# Nanobody mutants against Antitoxin

Target, Antitoxin (possibly one domain of it): MHVPDDIKKAILNSSFNYKQAIEDANKIRDWLESNEINSDFMKEYFSECIENGTDNWRDFLEHLETHSKDQMYDGTDD

Starting nanobody, the first template, numbered sequentially along the chain: QVQLVESGGGLVQAEGSLRLSCLVSGDISRPLMLGWYRQAPGKQREFVARIFNSGNIKYADSVRGRFTISKDNSKKTLYLQMGSLQPEDTAVYYCRLLSRRSYWGQGTQVTVSS

Modelled complex:
Amino acid sequence: MHVPDDIKKAILNSSFNYKQAIEDANKIRDWLESNEINSDFMKEYFSECIENGTDNWRDFLEHLETHSKDQMYDGTDD
Amino acid sequence: QVQLVESGGGLVQAEGSLRLSCLVSGDISRPLMLGWYRQAPGKQREFVARIFNSGNIKYADSVRGRFTISKDNSKKTLYLQMGSLQPEDTAVYYCRLLSRRSYWGQGTQVTVSS
């Protein structure tokens, strides 16, 4: 069947964008681990805000910028 | 403003059941997670269960298999079904909402007698 050019372009762009998102998520995760920001809650928070592609990335970034590593969320309190 | 109101606590015998409710009201920007926490006298507040907006659920090891978290988005209500209750489950139970920041309810007392 004929595949329209805009669909061919969408296929290529989709593949590239997913690869870039995975690479960026890995870079963020590695940075978090290297700073010992690795509680179960912080891992879930990262996944829910960043890997799920939600607008909560703003809240995740704000949390990192406004807290020291000892003040990050854990699973026992805020 | 955002408010969380817990209800359903009380006194129950060991092996009994309770269902907690948390009514969430107000205008919430970017809701992410609802959860239950508890605090026994002289102890730090501890995680019990949470459900993310994605539907991902996690339980503390001490309650897995006995407690069930759920929500009803149409009623803006979070639930905790507690079964096989033990005296060690005695605590004040708090509802938590995470969005831009954390919001907490005032808590509901659960007391499990032997």

Everything reported here, from the structures to the binding outcomes, was computed; none of it was measured in a laboratory.

## CDR2 position 54 and CDR3 position 99

The first mutant carried S54→M, in CDR2. It was predicted to bind more weakly than the template. S54 had hydrogen-bonded to the target's E48, while the model could not place M54 with any confidence. Methionine is larger and cannot make a side-chain hydrogen bond of that kind, which probably cost the contact with an acidic residue. The template stayed as it was.

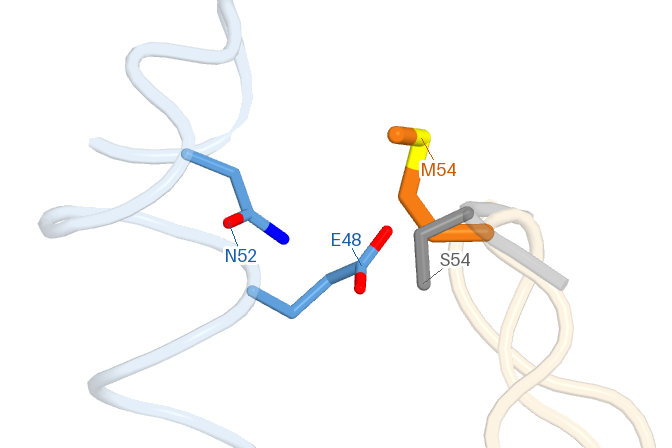
Close-up of S54→M, with the old side chain gray, the new one orange and the target's E48 and N52 blue. Only one of the repeated predictions is pictured each time, with dashes for its possible hydrogen bonds; some don't hold up in repeat predictions, and the text doesn't count them.

The next mutation was S99→N, in CDR3. It was computed to be strongly unfavorable. That is a large penalty for a residue whose only contact had been a slight one with the target's D59. N99 had no reliable modelled position, so the contacts do not explain the size of the loss. The template was kept.

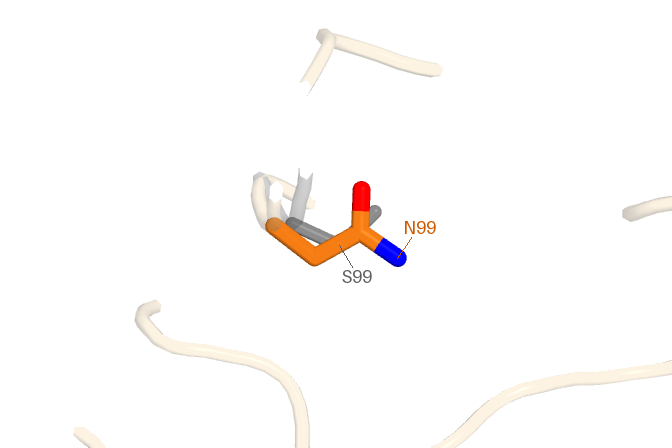
Close-up of S99→N, laid onto the earlier design's pose, with no target residue close enough to be drawn.

## The CDR2 face toward E44 and E48

F52→Y, in CDR2, scored below the template in the predictions. F52 had packed against the target's E44 and E48. Tyrosine keeps the aromatic ring and adds a hydroxyl, but its placement was too uncertain to show what that group did. The contacts therefore leave the cause open, and F52 remained in the template.

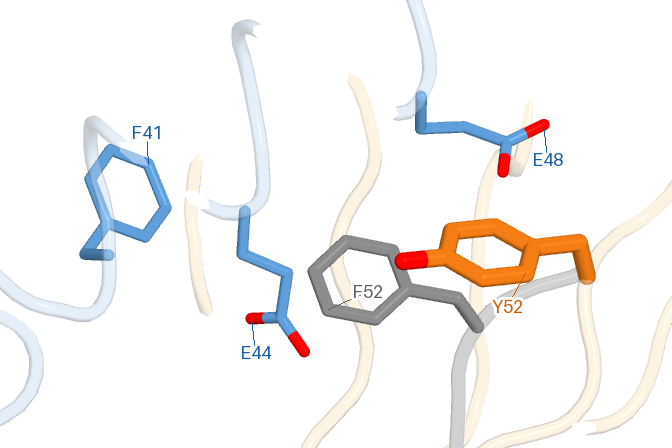
Close-up of F52→Y, with the target's F41, E44 and E48.

A triple mutant then combined R50→S/S54→V in CDR2 with S102→D in CDR3. It was expected to be a far weaker binder, and the template did not change. Before the mutations, R50 packed on the target's F41 and formed a salt bridge with E44, S54 hydrogen-bonded to E48, and S102 both packed on and hydrogen-bonded to D78. None of the three replacements could be placed confidently. Losing a positive charge and adding a negative one near acidic residues may have hurt, but the shares of the three mutations cannot be separated.

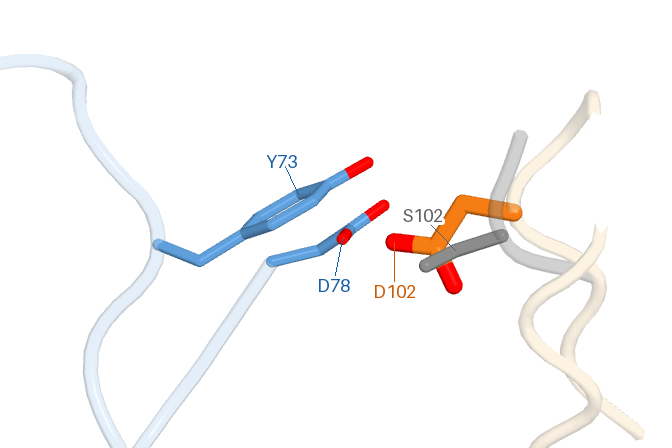
Close-up of S102→D from the triple mutant, laid onto the earlier design's pose, with the target's Y73 and D78.

Position 52 was changed again, this time by F52→W. The mutant was predicted to bind more tightly and became the new template. Where F52 had touched E44 and E48, W52 packed on the target's F41, E44, Y45 and E48 and also hydrogen-bonded to E44. The larger aromatic side chain, which also has a polar group, probably suited this mixture of aromatic and acidic residues. Elsewhere, K58 gained packing on E44 and W104 on T76, while S102 lost its packing on D78.

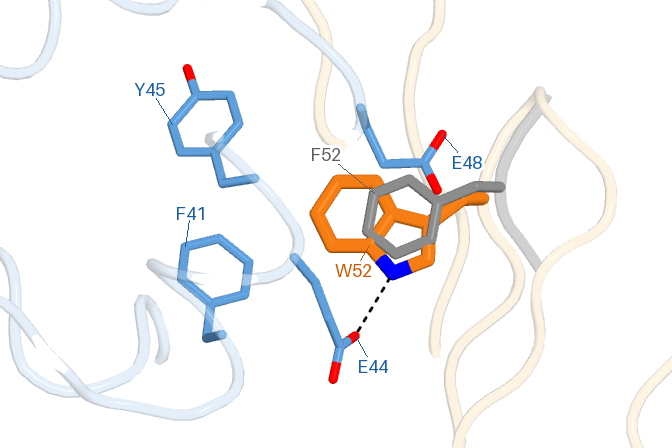
Close-up of F52→W, with the target's F41, E44, Y45 and E48.

## CDR1 position 32 and CDR2 position 50

L32→Y, in CDR1, came next, and it was predicted to be very harmful. L32 had packed on the target's Y45 and N56. Y32 is bulkier and carries a hydroxyl, and the model gave it no dependable position. Its size or its polarity may have been poorly tolerated where leucine had fitted. L32 was retained.

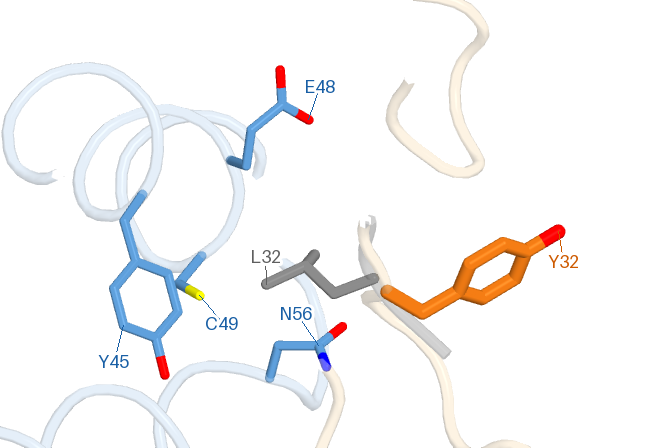
Close-up of L32→Y, laid onto the earlier design's pose, with the target's Y45, E48, C49 and N56.

In CDR2, R50→K exchanged one positively charged side chain for another. The mutant nevertheless scored far below the template in the predictions. R50 packed on the target's F41 and formed a salt bridge with E44; K50 had no trustworthy placement. Positive charge alone was apparently not enough here, and arginine's larger, flatter end group may matter. R50 stayed.

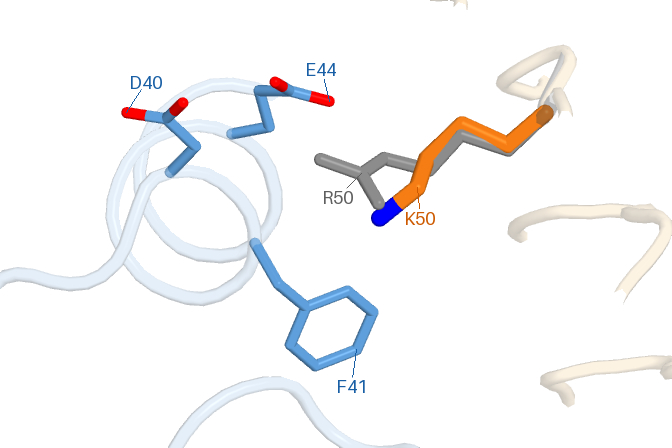
Close-up of R50→K, laid onto the earlier design's pose, with the target's D40, F41 and E44.

The same residue was then changed by R50→F, which was also computed to be highly unfavorable. F50 could be placed, and it packed on both F41 and E44, but the salt bridge with E44 was gone. An uncharged ring cannot replace that charge pairing, a likely part of the loss. The surroundings shifted too: R30 gave up its packing on the target's D55 and its backbone hydrogen bond to N56, and Y37 no longer packed on T76. In exchange, R30 and L32 packed on D59, and the binder's N53 hydrogen-bonded to the target's N56. The template again kept R50.

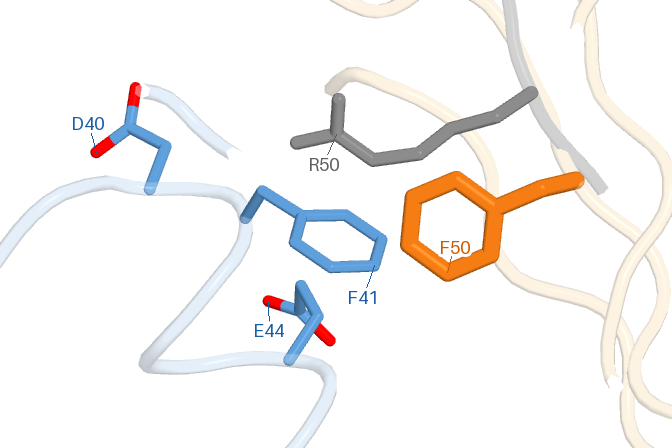
Close-up of R50→F, with the target's D40, F41 and E44.

## CDR2 position 53 and the charged CDR3 residues

N53→K, in CDR2, was predicted to be helpful, and K53 was carried into the template. N53 had made no lasting contact with the target. K53 came only lightly into contact with the target's E48, D55 and N56. Its positive charge near two acidic residues is a plausible reason for the gain, although such slight contacts are thin evidence.

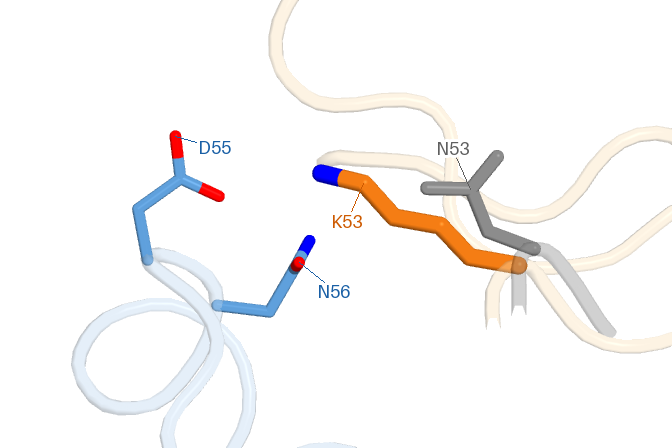
Close-up of N53→K, with the target's D55 and N56.

The next mutant changed CDR3 at three places, R96→L/R100→L/S102→E. It was expected to be a much weaker binder and was not kept. In the template, the R96 side chain hydrogen-bonded to the backbone of the target's D74, R100 formed a salt bridge with E62, and S102 hydrogen-bonded to D78. Afterwards, L96 and E102 packed on Y73, and L100 only grazed D59 and E62. K53 gained a hydrogen bond to the target's N56, while R30 lost its backbone one to the same residue. Removing two positive charges and adding a negative one probably suited an acidic surface poorly, but the mutations were not tested apart.

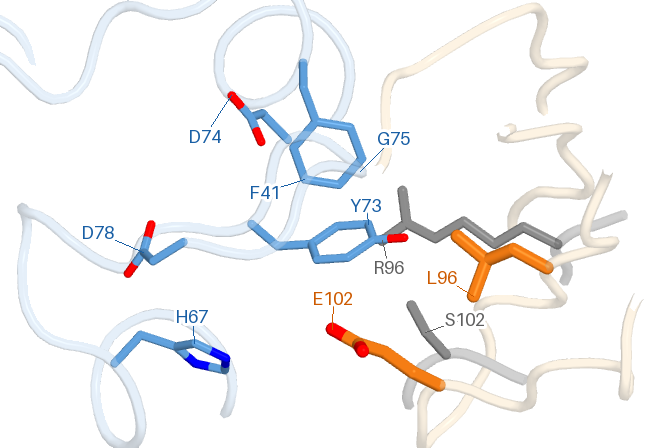
Close-up of R96→L and S102→E, with the target's F41, H67, Y73, D74, G75 and D78.

## CDR1 near Y45 and N56, alone and in combination

L32→R put a positive charge into CDR1 at position 32. It was predicted to bind far more weakly than the template. L32 packed on the target's Y45 and N56, whereas R32 could not be positioned reliably. A charged side chain is a poor substitute for a nonpolar one that relies on packing, which may be why the mutation failed in the prediction. L32 was kept.

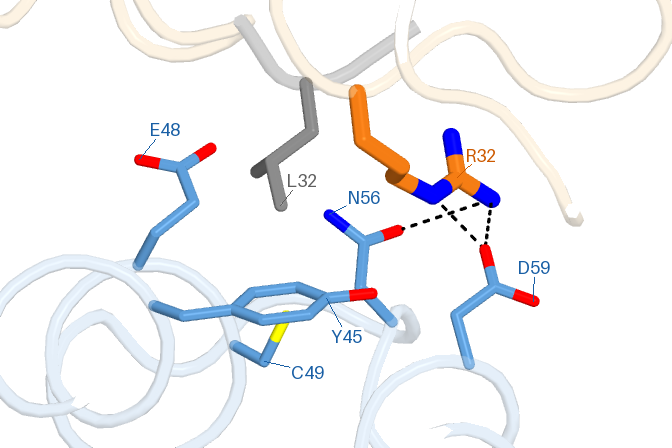
Close-up of L32→R, with the target's Y45, E48, C49, N56 and D59.

L32→R then appeared alongside two CDR3 mutations, S99→N/R100→K. This mutant, too, was computed to be strongly unfavorable. Here R32 did find contacts, packing on the target's Y45, C49 and N56 and hydrogen-bonding to N56. N99 made only a slight contact with Y45, and K100 touched E62 weakly where R100 had formed a salt bridge. K58 gained a salt bridge with E44. R30, however, lost its packing on D55, its backbone hydrogen bond to N56 and its salt bridge with D59. Repulsion between two nearby arginines is one possible reason, though the three mutations remain entangled. The template was unchanged.

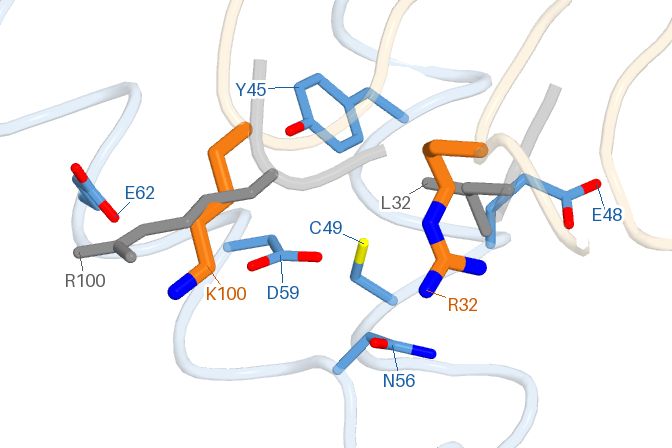
Close-up of L32→R and R100→K, with the target's Y45, E48, C49, N56, D59 and E62.

The next triple mutant was R30→L/K53→H/S102→N, spanning all three CDRs. It was predicted to be harmful, and the template stood. R30 had packed on D55, hydrogen-bonded through its backbone to N56 and formed a salt bridge with D59; L30 kept no lasting contact. H53 also lost the light contacts of K53. The N102 side chain hydrogen-bonded to the backbone of the target's G75, and its backbone to D78, while L32 added packing on C49. Losing the positive charge of R30 opposite D59 probably contributed, but no single mutation can be blamed.

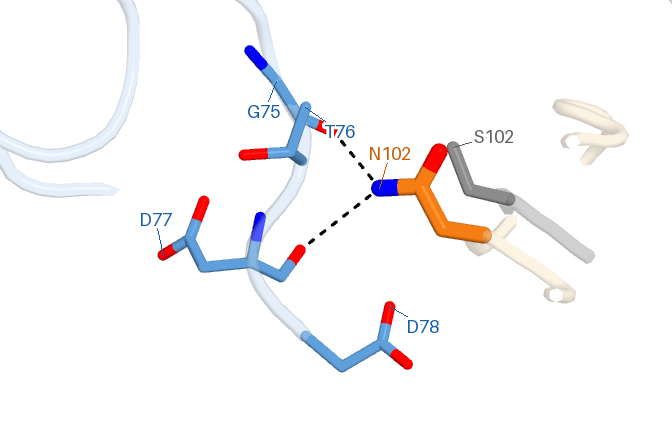
Close-up of S102→N, with the target's G75, T76, D77 and D78.

L32→I/W52→F/S102→N was the following combination. It scored below the template in the predictions and was set aside. I32 packed on E48 and N56 but no longer on Y45. F52 held the same four packing partners as W52, namely F41, E44, Y45 and E48, yet lost the hydrogen bond to E44, as phenylalanine has no polar side-chain group. N102 preserved the hydrogen bond to D78. The binder's N56 lost its hydrogen bond to E48, and R100 its salt bridge with E62. The blame cannot be divided among the mutations.

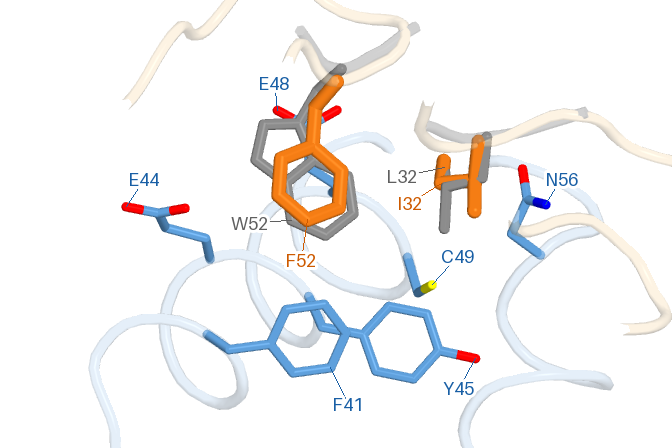
Close-up of W52→F and L32→I, with the target's F41, E44, Y45, E48, C49 and N56.

W52→F was tried once more, now with L98→M/S102→E in CDR3. The mutant was expected to be a much weaker binder. The template, which was retained, had W52 against F41, E44, Y45 and E48, L98 packed on F41 and Y45, and S102 hydrogen-bonded to D78. None of the new side chains had a dependable position, so the contacts cannot say which change mattered most.

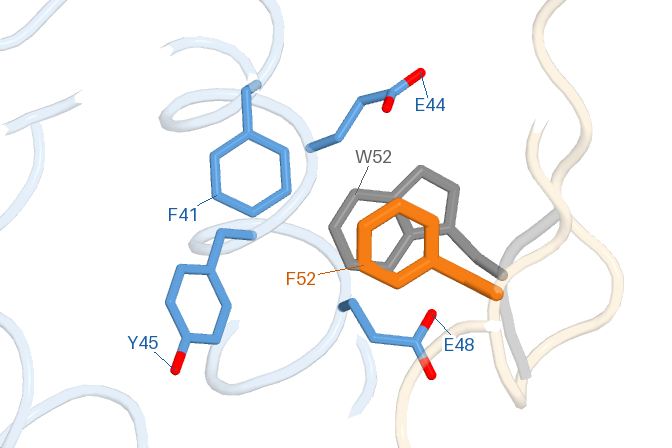
Close-up of W52→F, with the target's F41, E44, Y45 and E48.

L32→I/W52→F/S102→D differed from an earlier triple mutant only in having D rather than N at position 102. It was predicted to be very harmful, a larger loss than the version with N102. I32 packed on Y45, E48 and N56, and F52 on F41, E44 and E48, without the hydrogen bond to E44. D102 merely brushed Y73, having lost the hydrogen bond to D78. The binder's N56 also lost its hydrogen bond to E48, and K58 its packing on E44. In this background, a negative charge near D78 probably made matters worse. The template did not change.

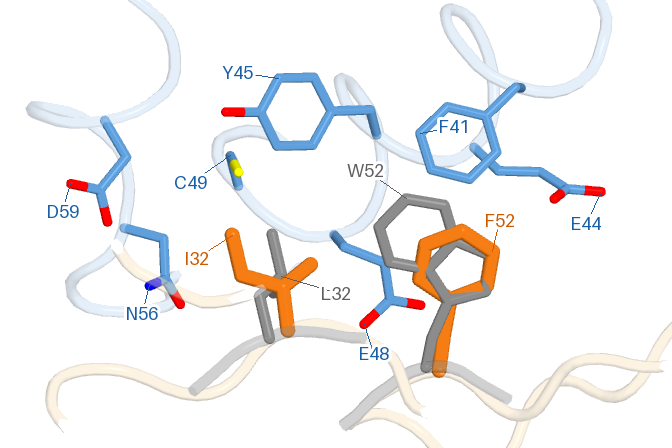
Close-up of W52→F and L32→I, with the target's F41, E44, Y45, E48, C49, N56 and D59.

## CDR2 position 56 with CDR3 positions 100 and 102

The next mutant joined N56→R in CDR2 to R100→N/S102→D in CDR3. It was predicted to bind more tightly, and all three mutations entered the template. The binder's N56 had hydrogen-bonded to E48. R56 formed a salt bridge with E48, hydrogen-bonded to the target's S47 and packed on E44. In CDR3, N100 made only a slight contact with D59 in place of the salt bridge with E62, and D102 had no lasting contact. R30 gained packing on D59, while K58 lost its packing on E44. The new positive charge beside E48 is the likeliest source of the gain, but N56→R was never tested alone.

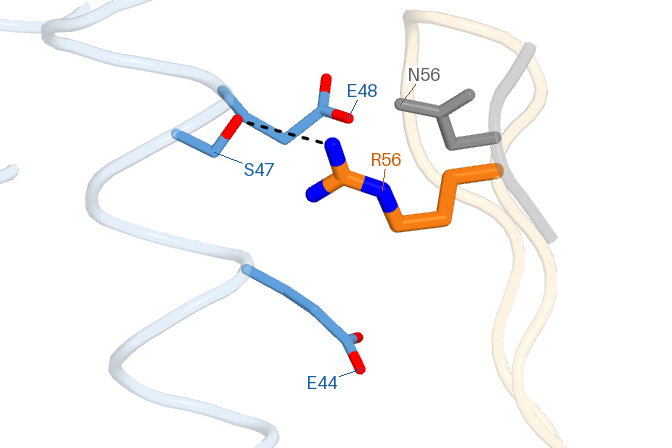
Close-up of N56→R, with the target's E44, S47 and E48.

W52→R replaced the aromatic side chain in CDR2 with a charged one. It was computed to be strongly unfavorable, so W52 stayed. W52 had packed on F41, E44, Y45 and E48 and hydrogen-bonded to E44; R52 had no reliable placement. Even with acidic residues close by, positive charge apparently could not make up for the lost aromatic packing.

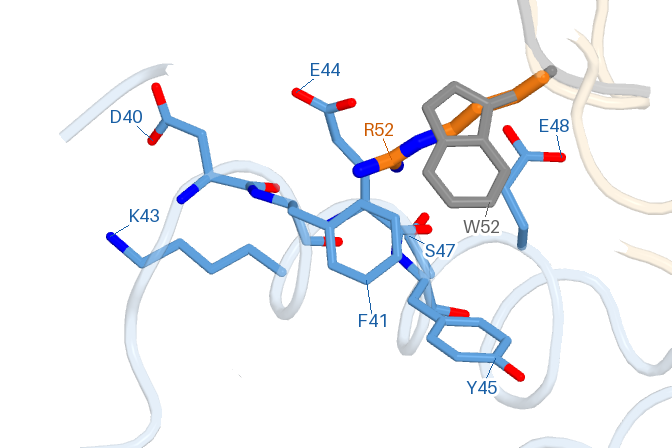
Close-up of W52→R, laid onto the earlier design's pose, with the target's D40, F41, K43, E44, Y45, S47 and E48.

L32→A/R56→N/N100→F changed one residue in each CDR. The mutant was expected to be a far weaker binder. L32 had packed on Y45, E48 and N56; the smaller A32 reached only N56. With R56 gone, the binder's N56 made just slight contacts with E48 and N52. F100 packed on the target's R58, D59 and E62, K53 hydrogen-bonded to N56, and K58 packed on and formed a salt bridge with E44. R30 lost its packing on N56 and D59 and its salt bridge with D59. Less nonpolar surface and less positive charge probably both hurt, in proportions that remain unknown.

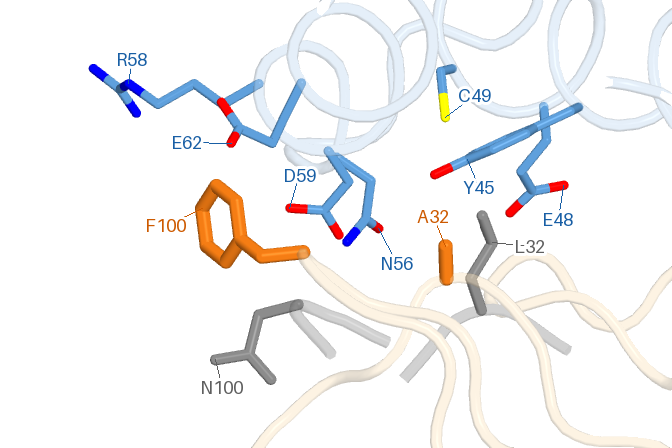
Close-up of L32→A and N100→F, with the target's Y45, E48, C49, N56, R58, D59 and E62.

The template therefore stood as the best design, carrying F52→W/N53→K/N56→R/R100→N/S102→D. It was predicted to bind far more tightly than the starting nanobody, with moderate confidence in its modelled interface.

Final nanobody: QVQLVESGGGLVQAEGSLRLSCLVSGDISRPLMLGWYRQAPGKQREFVARIWKSGRIKYADSVRGRFTISKDNSKKTLYLQMGSLQPEDTAVYYCRLLSNRDYWGQGTQVTVSS

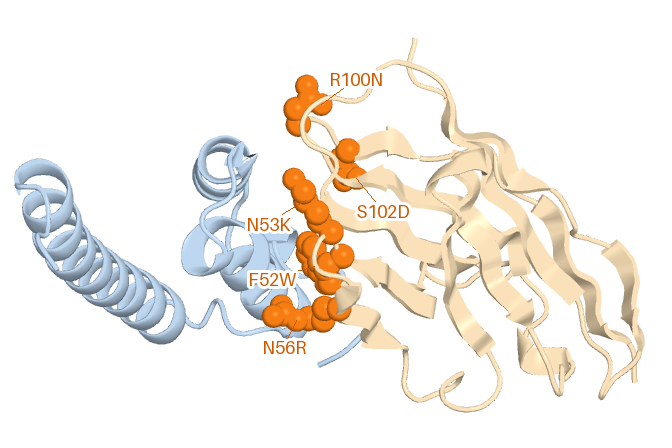
The whole final complex, with the target pale blue, the binder pale orange and the side chains that differ from the start shown as orange spheres.

## What this target wants from a binder

The predictions favor a binder that sets positive and aromatic side chains against an acidic helical surface. Position 52 favors a large aromatic: W did better than F, while Y and R each lost when tested alone. Position 50 favors arginine specifically, since neither the charge of K nor the ring of F replaced it. Position 32 favors leucine. Y and R failed there alone, and I and A appeared only in losing combinations.

Positive charge also seems useful at 53, where K helped by itself, and probably at 56, where R arrived with two other mutations. R30, facing D55, N56 and D59, looks worth keeping, though it was replaced only in a combination. S54 is best left small and able to hydrogen-bond to E48. S99 should also be left alone, for reasons the contacts do not reveal.

CDR3 gives less certain lessons. L98 packs on F41 and Y45 but was never tested alone. The salt bridge from R100 to E62 appears dispensable, since the best design lacks it. D102 appeared in both losing and winning combinations, so its own effect is unresolved. Above all, the predictions advise against trading away R50 or the aromatic at 52, and against putting charge at 32.